# Point mutations in a minibinder against a DUF3368 domain-containing protein

Target sequence: MKHLIVSDSSPLIAMLNIEKFELLKHIFSSVTIPSMVAQEIEEGLRPDASWFVLKAQGFVVVKPIKDDARLLLLRLQLDPGESEAILLADQLGLPLLIDEKAGRRMAKDMGLQVQGLVGVLYALKQAGYVSVHEMESIVSALDQVKFRMSNSLRSLLLN

Starting binder sequence: MTIKEQIEQLQPFLVRILIYTKKSSDDDDDDDDGFNSLLKGNSVSARVFRSGMRRLASLQEELNQ

Predicted structure:
Amino acid sequence: MKHLIVSDSSPLIAMLNIEKFELLKHIFSSVTIPSMVAQEIEEGLRPDASWFVLKAQGFVVVKPIKDDARLLLLRLQLDPGESEAILLADQLGLPLLIDEKAGRRMAKDMGLQVQGLVGVLYALKQAGYVSVHEMESIVSALDQVKFRMSNSLRSLLLN
Amino acid sequence: MTIKEQIEQLQPFLVRILIYTKKSSDDDDDDDDGFNSLLKGNSVSARVFRSGMRRLASLQEELNQ
Repeated sequence: MKHLIVSDSSPLIAMLNIEKFELLKHIFSSVTIPSMVAQEIEEGLRPDASWFVLKAQGFVVVKPIKDDARLLLLRLQLDPGESEAILLADQLGLPLLIDEKAGRRMAKDMGLQVQGLVGVLYALKQAGYVSVHEMESIVSALDQVKFRMSNSLRSLLLN
Repeated sequence: MTIKEQIEQLQPFLVRILIYTKKSSDDDDDDDDGFNSLLKGNSVSARVFRSGMRRLASLQEELNQ
């Protein structure tokens, strides 16, 4: 059974940069992002990027947040993309894919289900979609794009 | 969005932060950790909580005029 998720920018950018975004299709039927996250991702892309195909296919869904008095409060402390992703996940009742420490804490303290990119990769391995050997390549590629993970999380993925 | 609508969004939000801050605390050093951490701490949730309380007070004052 495939899941729905709302995402912040950085886990998606990481997967785009290592050219492994398609792996997400094994777990998710779609990835929903607010307008500000779409803007942040697209600012760094070429017009022929595969991202635009993913949007056209409906795997990536851009959905603006509803008007929300909480946005101003979140934006005092968090980046605009994070603030909108947290509120969108809450408005839709969906889990949130987010890696930044303050944003993760805020989402947890609002009662949201929070997922990190390493957790998604672990699920892919446990379900058999990614072998240990393929995971070695993924972890190496994530290191090269400066995606941080602890030694314990690294060991979890590789063993 | 009307003053009443903003109040109606902010009140349950602030209550949820208090509830889930208590649930997410793994620190057993302080029996008052939920409410005191929100009033006195420097976490993102504490800062959002305090600014939210100030905003709510301002909206309530405006409604009473």

The target was a DUF3368 domain-containing protein from Gammaproteobacteria, and the binder was a 65-residue minibinder. The site on the target was formed by residues between Asp67 and Leu78 and between Ala102 and Leu112, together with Asp90. It combined nonpolar side chains, including Leu73, Leu74, Met106 and Met110, with polar and charged ones, including Arg70, Gln77, Arg105 and Asp109. The binder met this surface mainly through its first and third helices.

All structures and effects described here came from computation, and none was measured experimentally. Each trial introduced one mutation into the parent sequence, meaning the best binder design up to that point, and was judged against it.

## 1. S45E

The S45E mutant looked like a large step backward in the predictions. Binder Ser45, in the third helix, had rested against target Met106 and Asp109 and formed a hydrogen bond with Asp109. With glutamate there, the binder could not be placed reliably on the target. A longer, negatively charged side chain beside the Asp109 carboxylate probably caused repulsion, crowding or both.

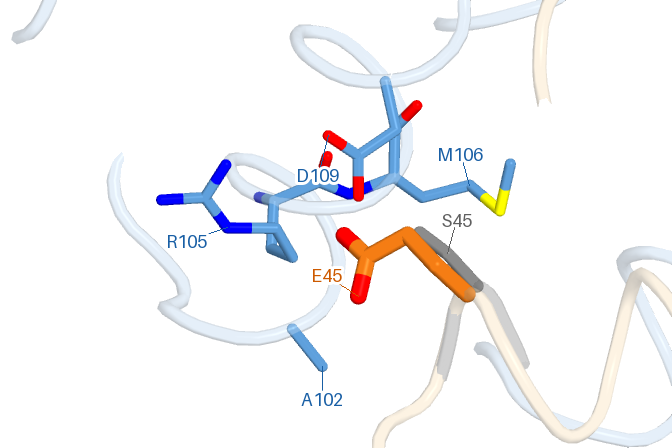
The S45E variant laid onto the parent's pose, with the old side chain in gray, the new one in orange, and target Ala102, Arg105, Met106 and Asp109 in blue. These views use one predicted model apiece and draw its polar contacts as dashes; only those that persist from model to model count as bonds in the text.

## 2. S45D

Once S45D was introduced, the design became a much weaker binder in the model. It adopted a different pose, in which binder Asp45 had no consistent partner on the target, so the serine's contacts with target Met106 and Asp109 were gone. Aspartate is shorter than glutamate but carries the same charge, which suggested that length alone did not explain the previous result.

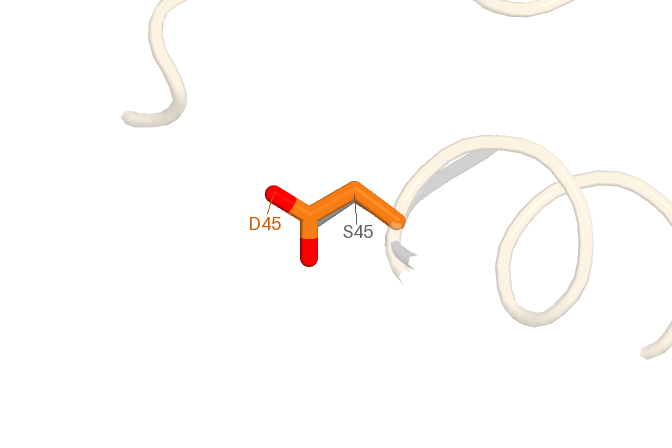
The S45D mutation, with the parent binder laid onto the new pose and no target residue near enough to be drawn.

## 3. F13M

The F13M variant was predicted to lose much of its affinity for the target. Binder Phe13, in the first helix, had lain against target Arg70, Leu73 and Met110, whereas the methionine variant gave no dependable complex. Methionine is also hydrophobic, but it is narrower and more flexible, so the broad, rigid face of the ring may have been what this patch required.

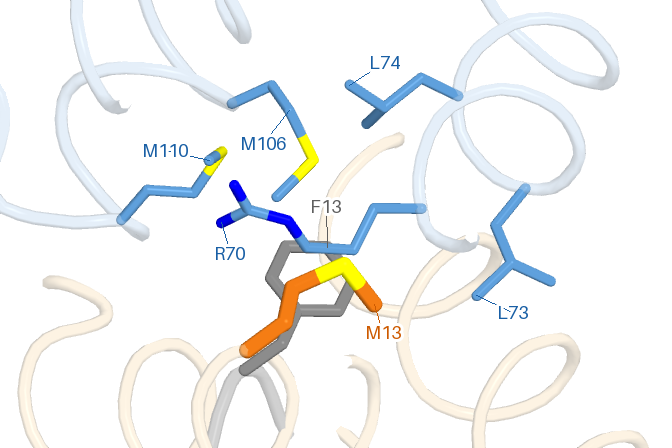
The F13M variant laid onto the parent's pose, with target Arg70, Leu73, Leu74, Met106 and Met110.

## 4. F13W

Adding F13W to the binder left predicted binding about the same. Binder Trp13 kept the contacts with target Arg70, Leu73 and Met110 and also reached Leu74, while binder Leu10 gained a contact with target Leu73. The patch thus appeared to accept a larger aromatic ring, although the added contacts brought no clear benefit. The parent sequence kept Phe13.

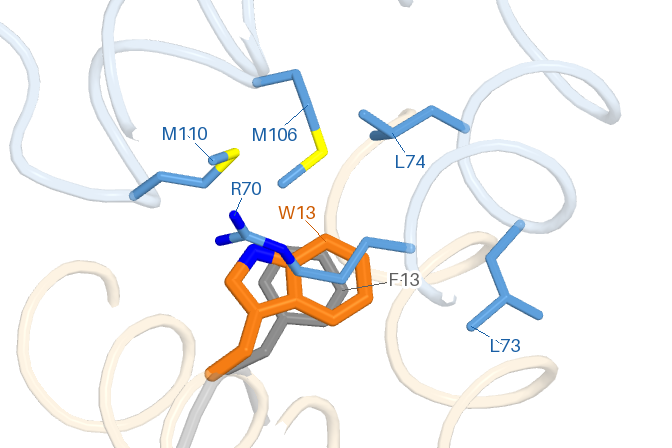
The F13W mutation beside target Arg70, Leu73, Leu74, Met106 and Met110.

## 5. I17V

The I17V mutant emerged from the calculations as a major setback. Binder Ile17, one helical turn beyond Phe13, had packed against target Met106, and with valine no trustworthy binding arrangement was found. Valine keeps the branched shape of isoleucine but is one carbon smaller. That carbon may have been needed to reach Met106, although this contact hardly explained so large an effect.

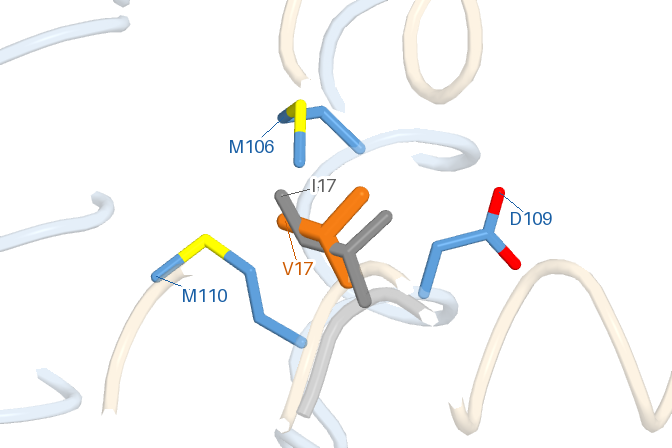
The I17V variant laid onto the parent's pose, with target Met106, Asp109 and Met110.

## 6. V48L

With V48L in place, the design was modelled as a weaker binder. Binder Val48, in the third helix, had contacted target Leu74, Gln77 and Met106, and leucine exchanged Gln77 for Leu73. Elsewhere, binder Arg55 gained a contact with target Leu72, while binder Ile17 lost its contact with target Met106. The longer side chain seemed to redistribute the packing unfavorably across both helices.

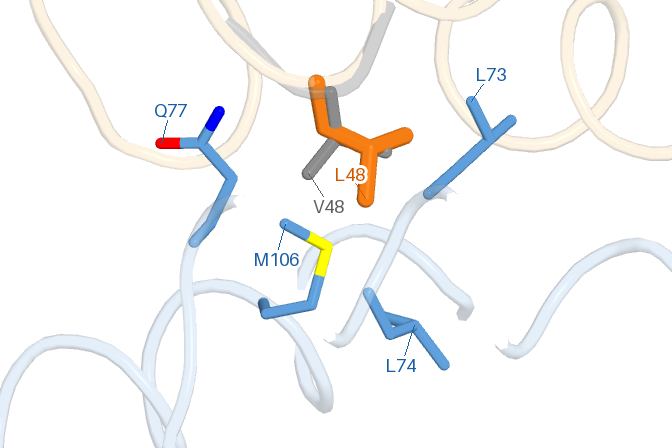
The V48L mutation beside target Leu73, Leu74, Gln77 and Met106.

## 7. T21S

The T21S variant was expected to keep roughly the affinity of the parent sequence. Binder Thr21, in the first helix, only grazed target Asp109, and serine did the same. The mutation removed a methyl group and preserved the hydroxyl, so the methyl apparently contributed little at this peripheral position. The mutation was not carried forward.

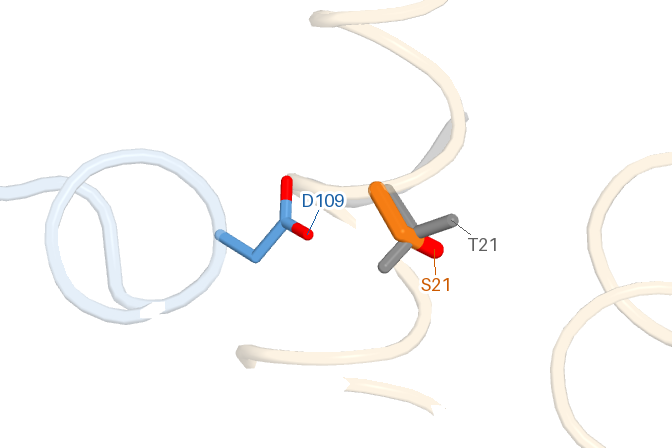
The T21S mutation beside target Asp109.

## 8. R47K

Adding R47K to the binder made no appreciable difference to computed binding. Binder Arg47, in the third helix, had both leaned on target Gln77 and formed a hydrogen bond with it. Lysine preserved the packing and the positive charge but lost the hydrogen bond, which seemed dispensable in this background. The parent sequence kept Arg47.

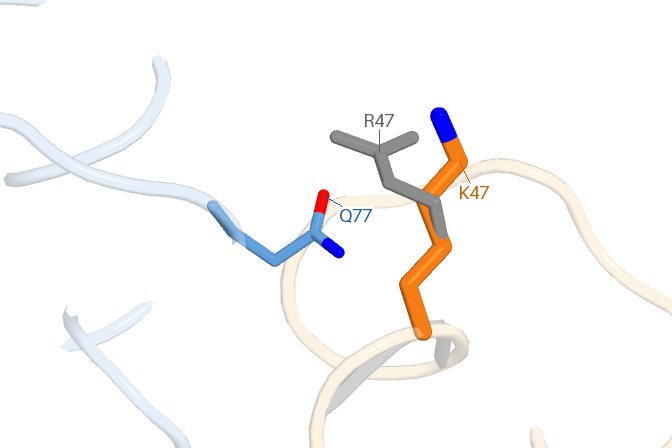
The R47K mutation beside target Gln77.

## 9. S45W

The S45W mutant looked far worse than the parent sequence in the predictions. Where binder Ser45 had fitted against target Met106 and hydrogen-bonded to Asp109, tryptophan left the placement of the binder uncertain. Because tryptophan is uncharged, negative charge could not be the only liability here. The large ring probably lacked room, and it offered no hydroxyl to Asp109.

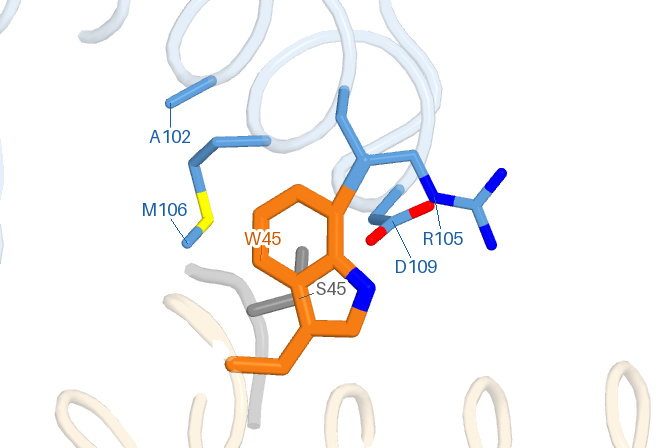
The S45W mutation beside target Ala102, Arg105, Met106 and Asp109.

## 10. F13N

Once F13N was introduced, predicted binding became far weaker. No reliable complex was obtained with asparagine, which is small and polar and thus poorly suited to replace the packing of binder Phe13 against target Arg70, Leu73 and Met110. Together with the methionine and tryptophan results, this pointed to a need for a large aromatic side chain.

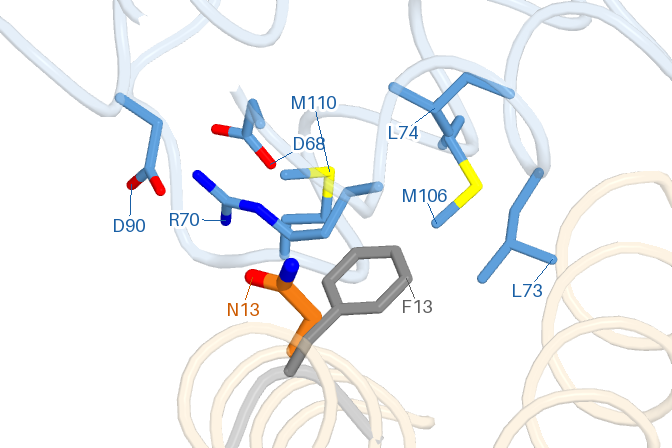
The F13N variant laid onto the parent's pose, with target residues including Arg70, Leu73, Asp90 and Met110.

## 11. Q9R

The Q9R variant was computed to lose a great deal of affinity. Binder Gln9, in the first helix, had formed a hydrogen bond with the backbone of target Ala69, and the arginine variant had no well-defined binding mode. Although target Asp67 and Asp68 lay nearby, a positive charge brought no evident reward. The backbone contact may have depended on the length and geometry of the glutamine side chain.

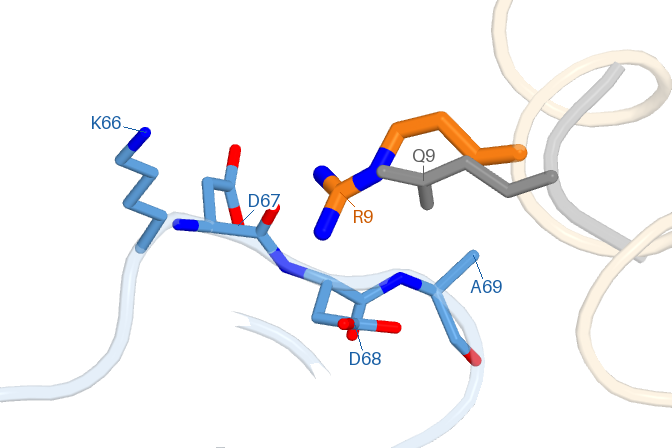
The Q9R variant laid onto the parent's pose, with target Lys66, Asp67, Asp68 and Ala69.

## 12. Y20H

Adding Y20H to the binder was predicted to make binding much weaker. Binder Tyr20, in the first helix, had covered target Asp109, Met110 and Gly111, where a helix gives way to a loop. The histidine variant could not be positioned with any certainty. Its smaller, more polar ring probably covered this surface less well.

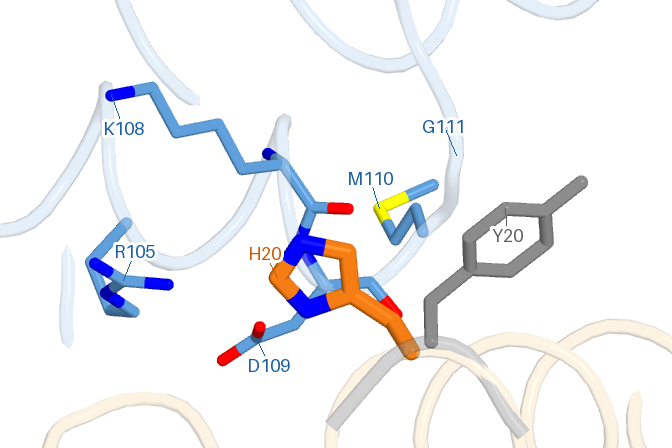
The Y20H variant laid onto the parent's pose, with target Arg105, Lys108, Asp109, Met110 and Gly111.

## 13. V44F

The V44F mutant appeared in the model to be a large step backward. Binder Val44, in the third helix, had nestled among target Gln77, Leu78, Ala102, Arg105 and Met106. Phenylalanine retained only Gln77 and Ala102, and binder Val48 lost its contact with target Leu74. The ring was probably too large for the space and kept the helix from seating closely.

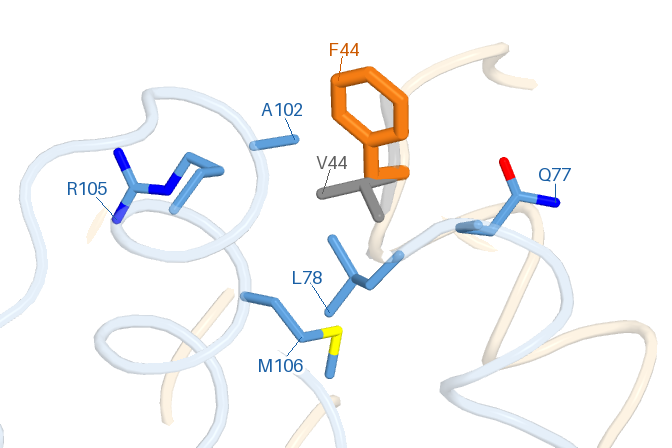
The V44F mutation beside target Gln77, Leu78, Ala102, Arg105 and Met106.

## 14. G52F

With G52F introduced, the design was expected to be a far weaker binder. Binder Gly52, in the third helix, had made only marginal contact with target Leu73, and the phenylalanine variant yielded no credible complex. A slight contact at a glycine does not necessarily mean there is room for a large side chain, and here the ring may have obstructed the approach of the helix.

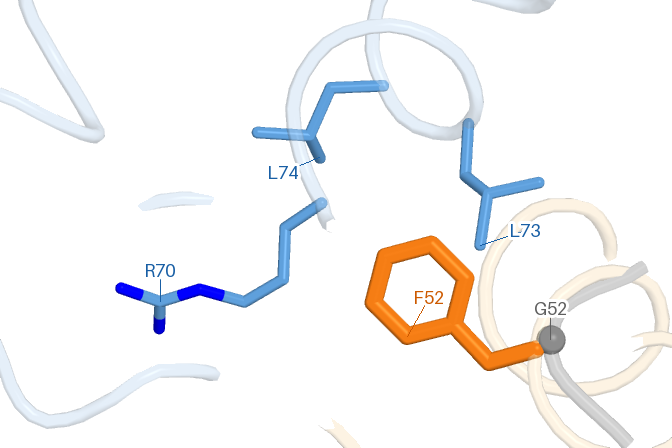
The G52F mutation beside target Arg70, Leu73 and Leu74.

## 15. S45T

The S45T variant was predicted to gain affinity for the target, and it became the new parent sequence. Like serine, binder Thr45 contacted target Met106 and Asp109 and hydrogen-bonded to Asp109, although binder Val44 lost its contact with Met106. Threonine remains small and neutral and keeps the hydroxyl, unlike the other replacements tried here. Its extra methyl group may have improved the local fit, but the contacts alone did not explain the gain.

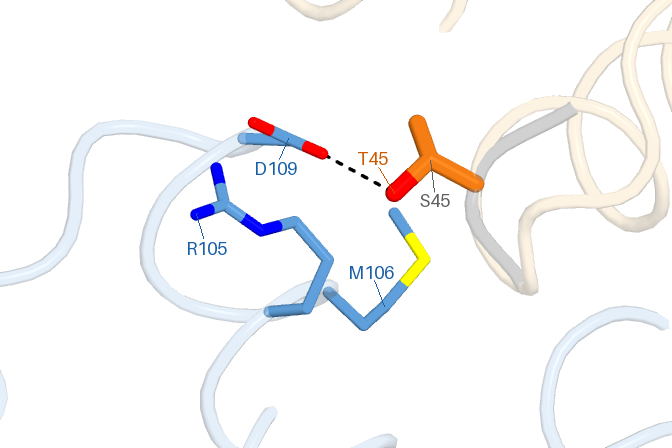
The S45T mutation beside target Arg105, Met106 and Asp109.

## 16. L10F

Adding L10F to the binder, which now carried Thr45, made computed binding much weaker. Binder Leu10, in the first helix, had packed against target Ala69 and Arg70, and phenylalanine kept both contacts while also reaching Leu73. These contacts did not account for the loss. One possibility was that the rigid ring fitted only at the cost of strain.

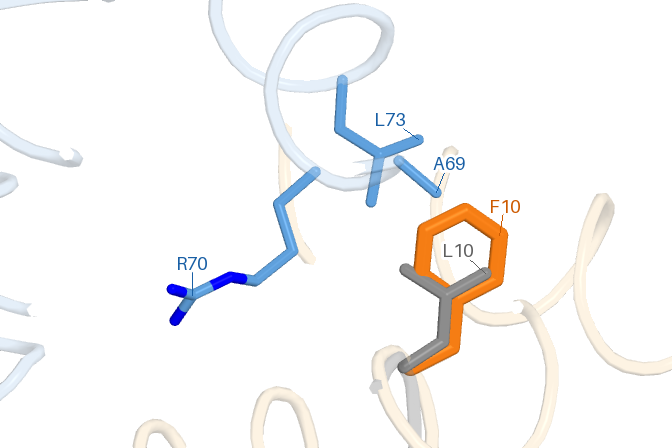
The L10F mutation beside target Ala69, Arg70 and Leu73.

## 17. R47K

The R47K mutant, this time made in the Thr45 background, looked like a step backward in the predictions. As in trial 8, binder Lys47 stayed against target Gln77 without the hydrogen bond that arginine had made. That bond may have mattered more with Thr45 nearby, but the identical change in contacts left the difference between the two trials unexplained.

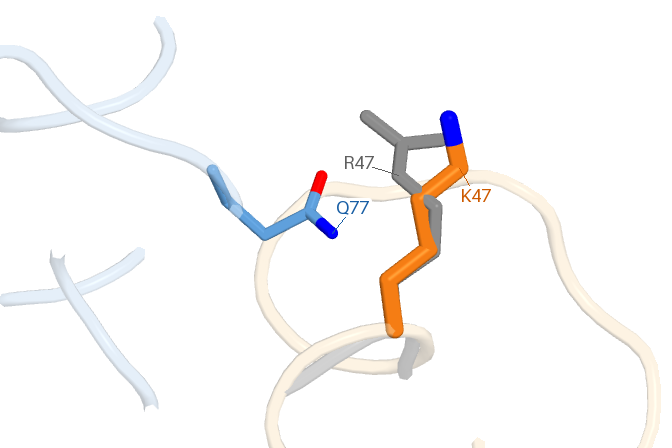
The R47K mutation beside target Gln77.

## 18. L10K

Once L10K was introduced, the design became a much weaker binder in the calculations. Binder Leu10 had sat against target Ala69 and Arg70, whereas the lysine variant settled into no convincing pose. Lysine would put a positive charge near Arg70 and remove a branched nonpolar surface. With L10F, this suggested that both the shape and the nonpolar character of leucine mattered.

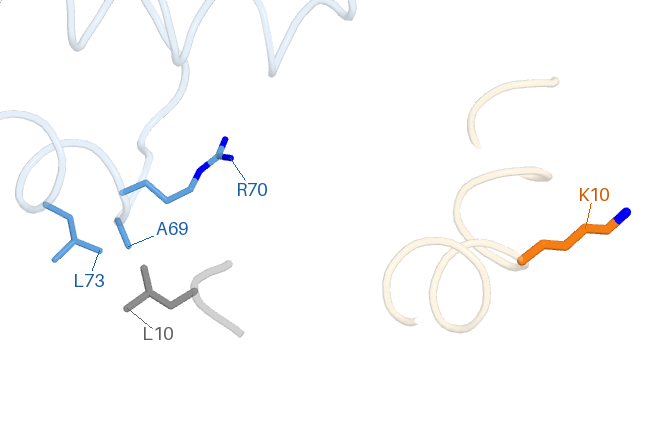
The L10K variant laid onto the parent's pose, with target Ala69, Arg70 and Leu73.

## 19. S24N

The S24N variant was predicted to gain affinity over the parent sequence, and the mutation was retained. Binder Ser24, in the first helix, had made no persistent contact with the target. Asparagine formed hydrogen bonds with the backbone of target Lys108 and with target Asp109, and binder Val44 regained its contact with target Met106. The longer amide side chain, which can both donate and accept hydrogen bonds, probably reached partners that serine could not.

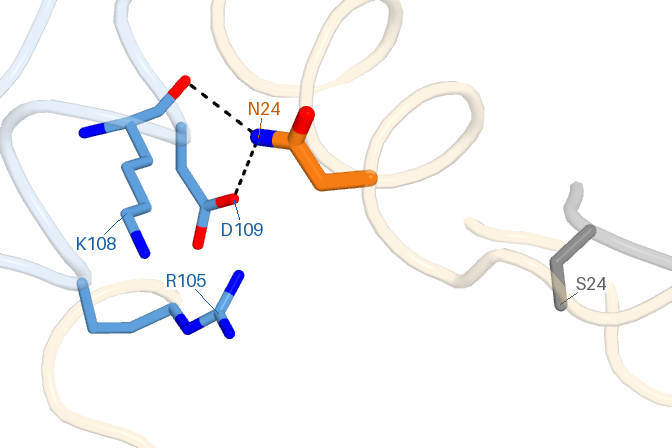
The S24N mutation, with the parent binder laid onto the new pose, beside target Arg105, Lys108 and Asp109.

## Final design and interface preferences

The best design carried S45T and S24N. It was predicted to bind better than the starting design, and its interface was modelled with confidence.

Final binder sequence: MTIKEQIEQLQPFLVRILIYTKKNSDDDDDDDDGFNSLLKGNSVTARVFRSGMRRLASLQEELNQ

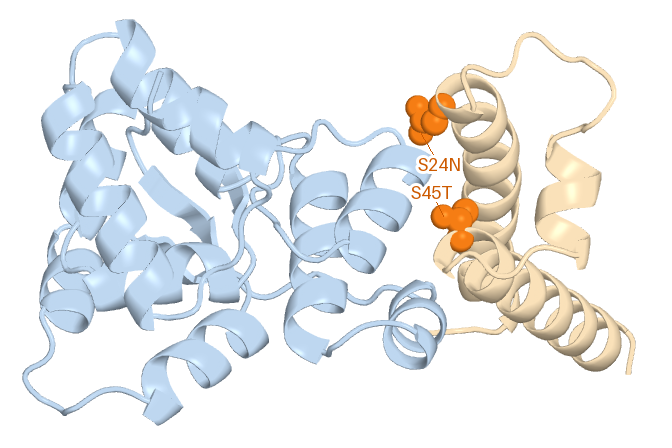
The whole final complex, with the target in pale blue, the binder in pale orange, and the side chains changed by S24N and S45T as orange spheres.

The predictions favored a closely fitted nonpolar core. On the binder's first helix, this meant a large aromatic residue at position 13, either phenylalanine or tryptophan, against target Arg70, Leu73 and Met110, supported by binder Leu10, Ile17 and Tyr20. On the third helix, it meant compact valines at positions 44 and 48, facing the target surface around Gln77 and Met106.

Around that core, the predictions favored neutral hydrogen-bonding side chains of suitable length: binder Gln9 against the target backbone at Asp67 and Ala69, binder Asn24 against target Lys108 and Asp109, and a small hydroxyl-bearing residue at binder position 45, preferably threonine, against target Asp109. Arginine was the safer choice at binder position 47, while position 21 accepted serine or threonine in the starting design. Binder Arg16 formed a salt bridge with target Asp90 in both the starting and final designs, but its contribution was not tested.

The predictions disfavored negative charge at binder position 45, arginine at position 9 and lysine at position 10. They also disfavored the smaller side chains tried at positions 13, 17 and 20, leucine at position 48, and bulky rings at positions 10, 44, 45 and 52.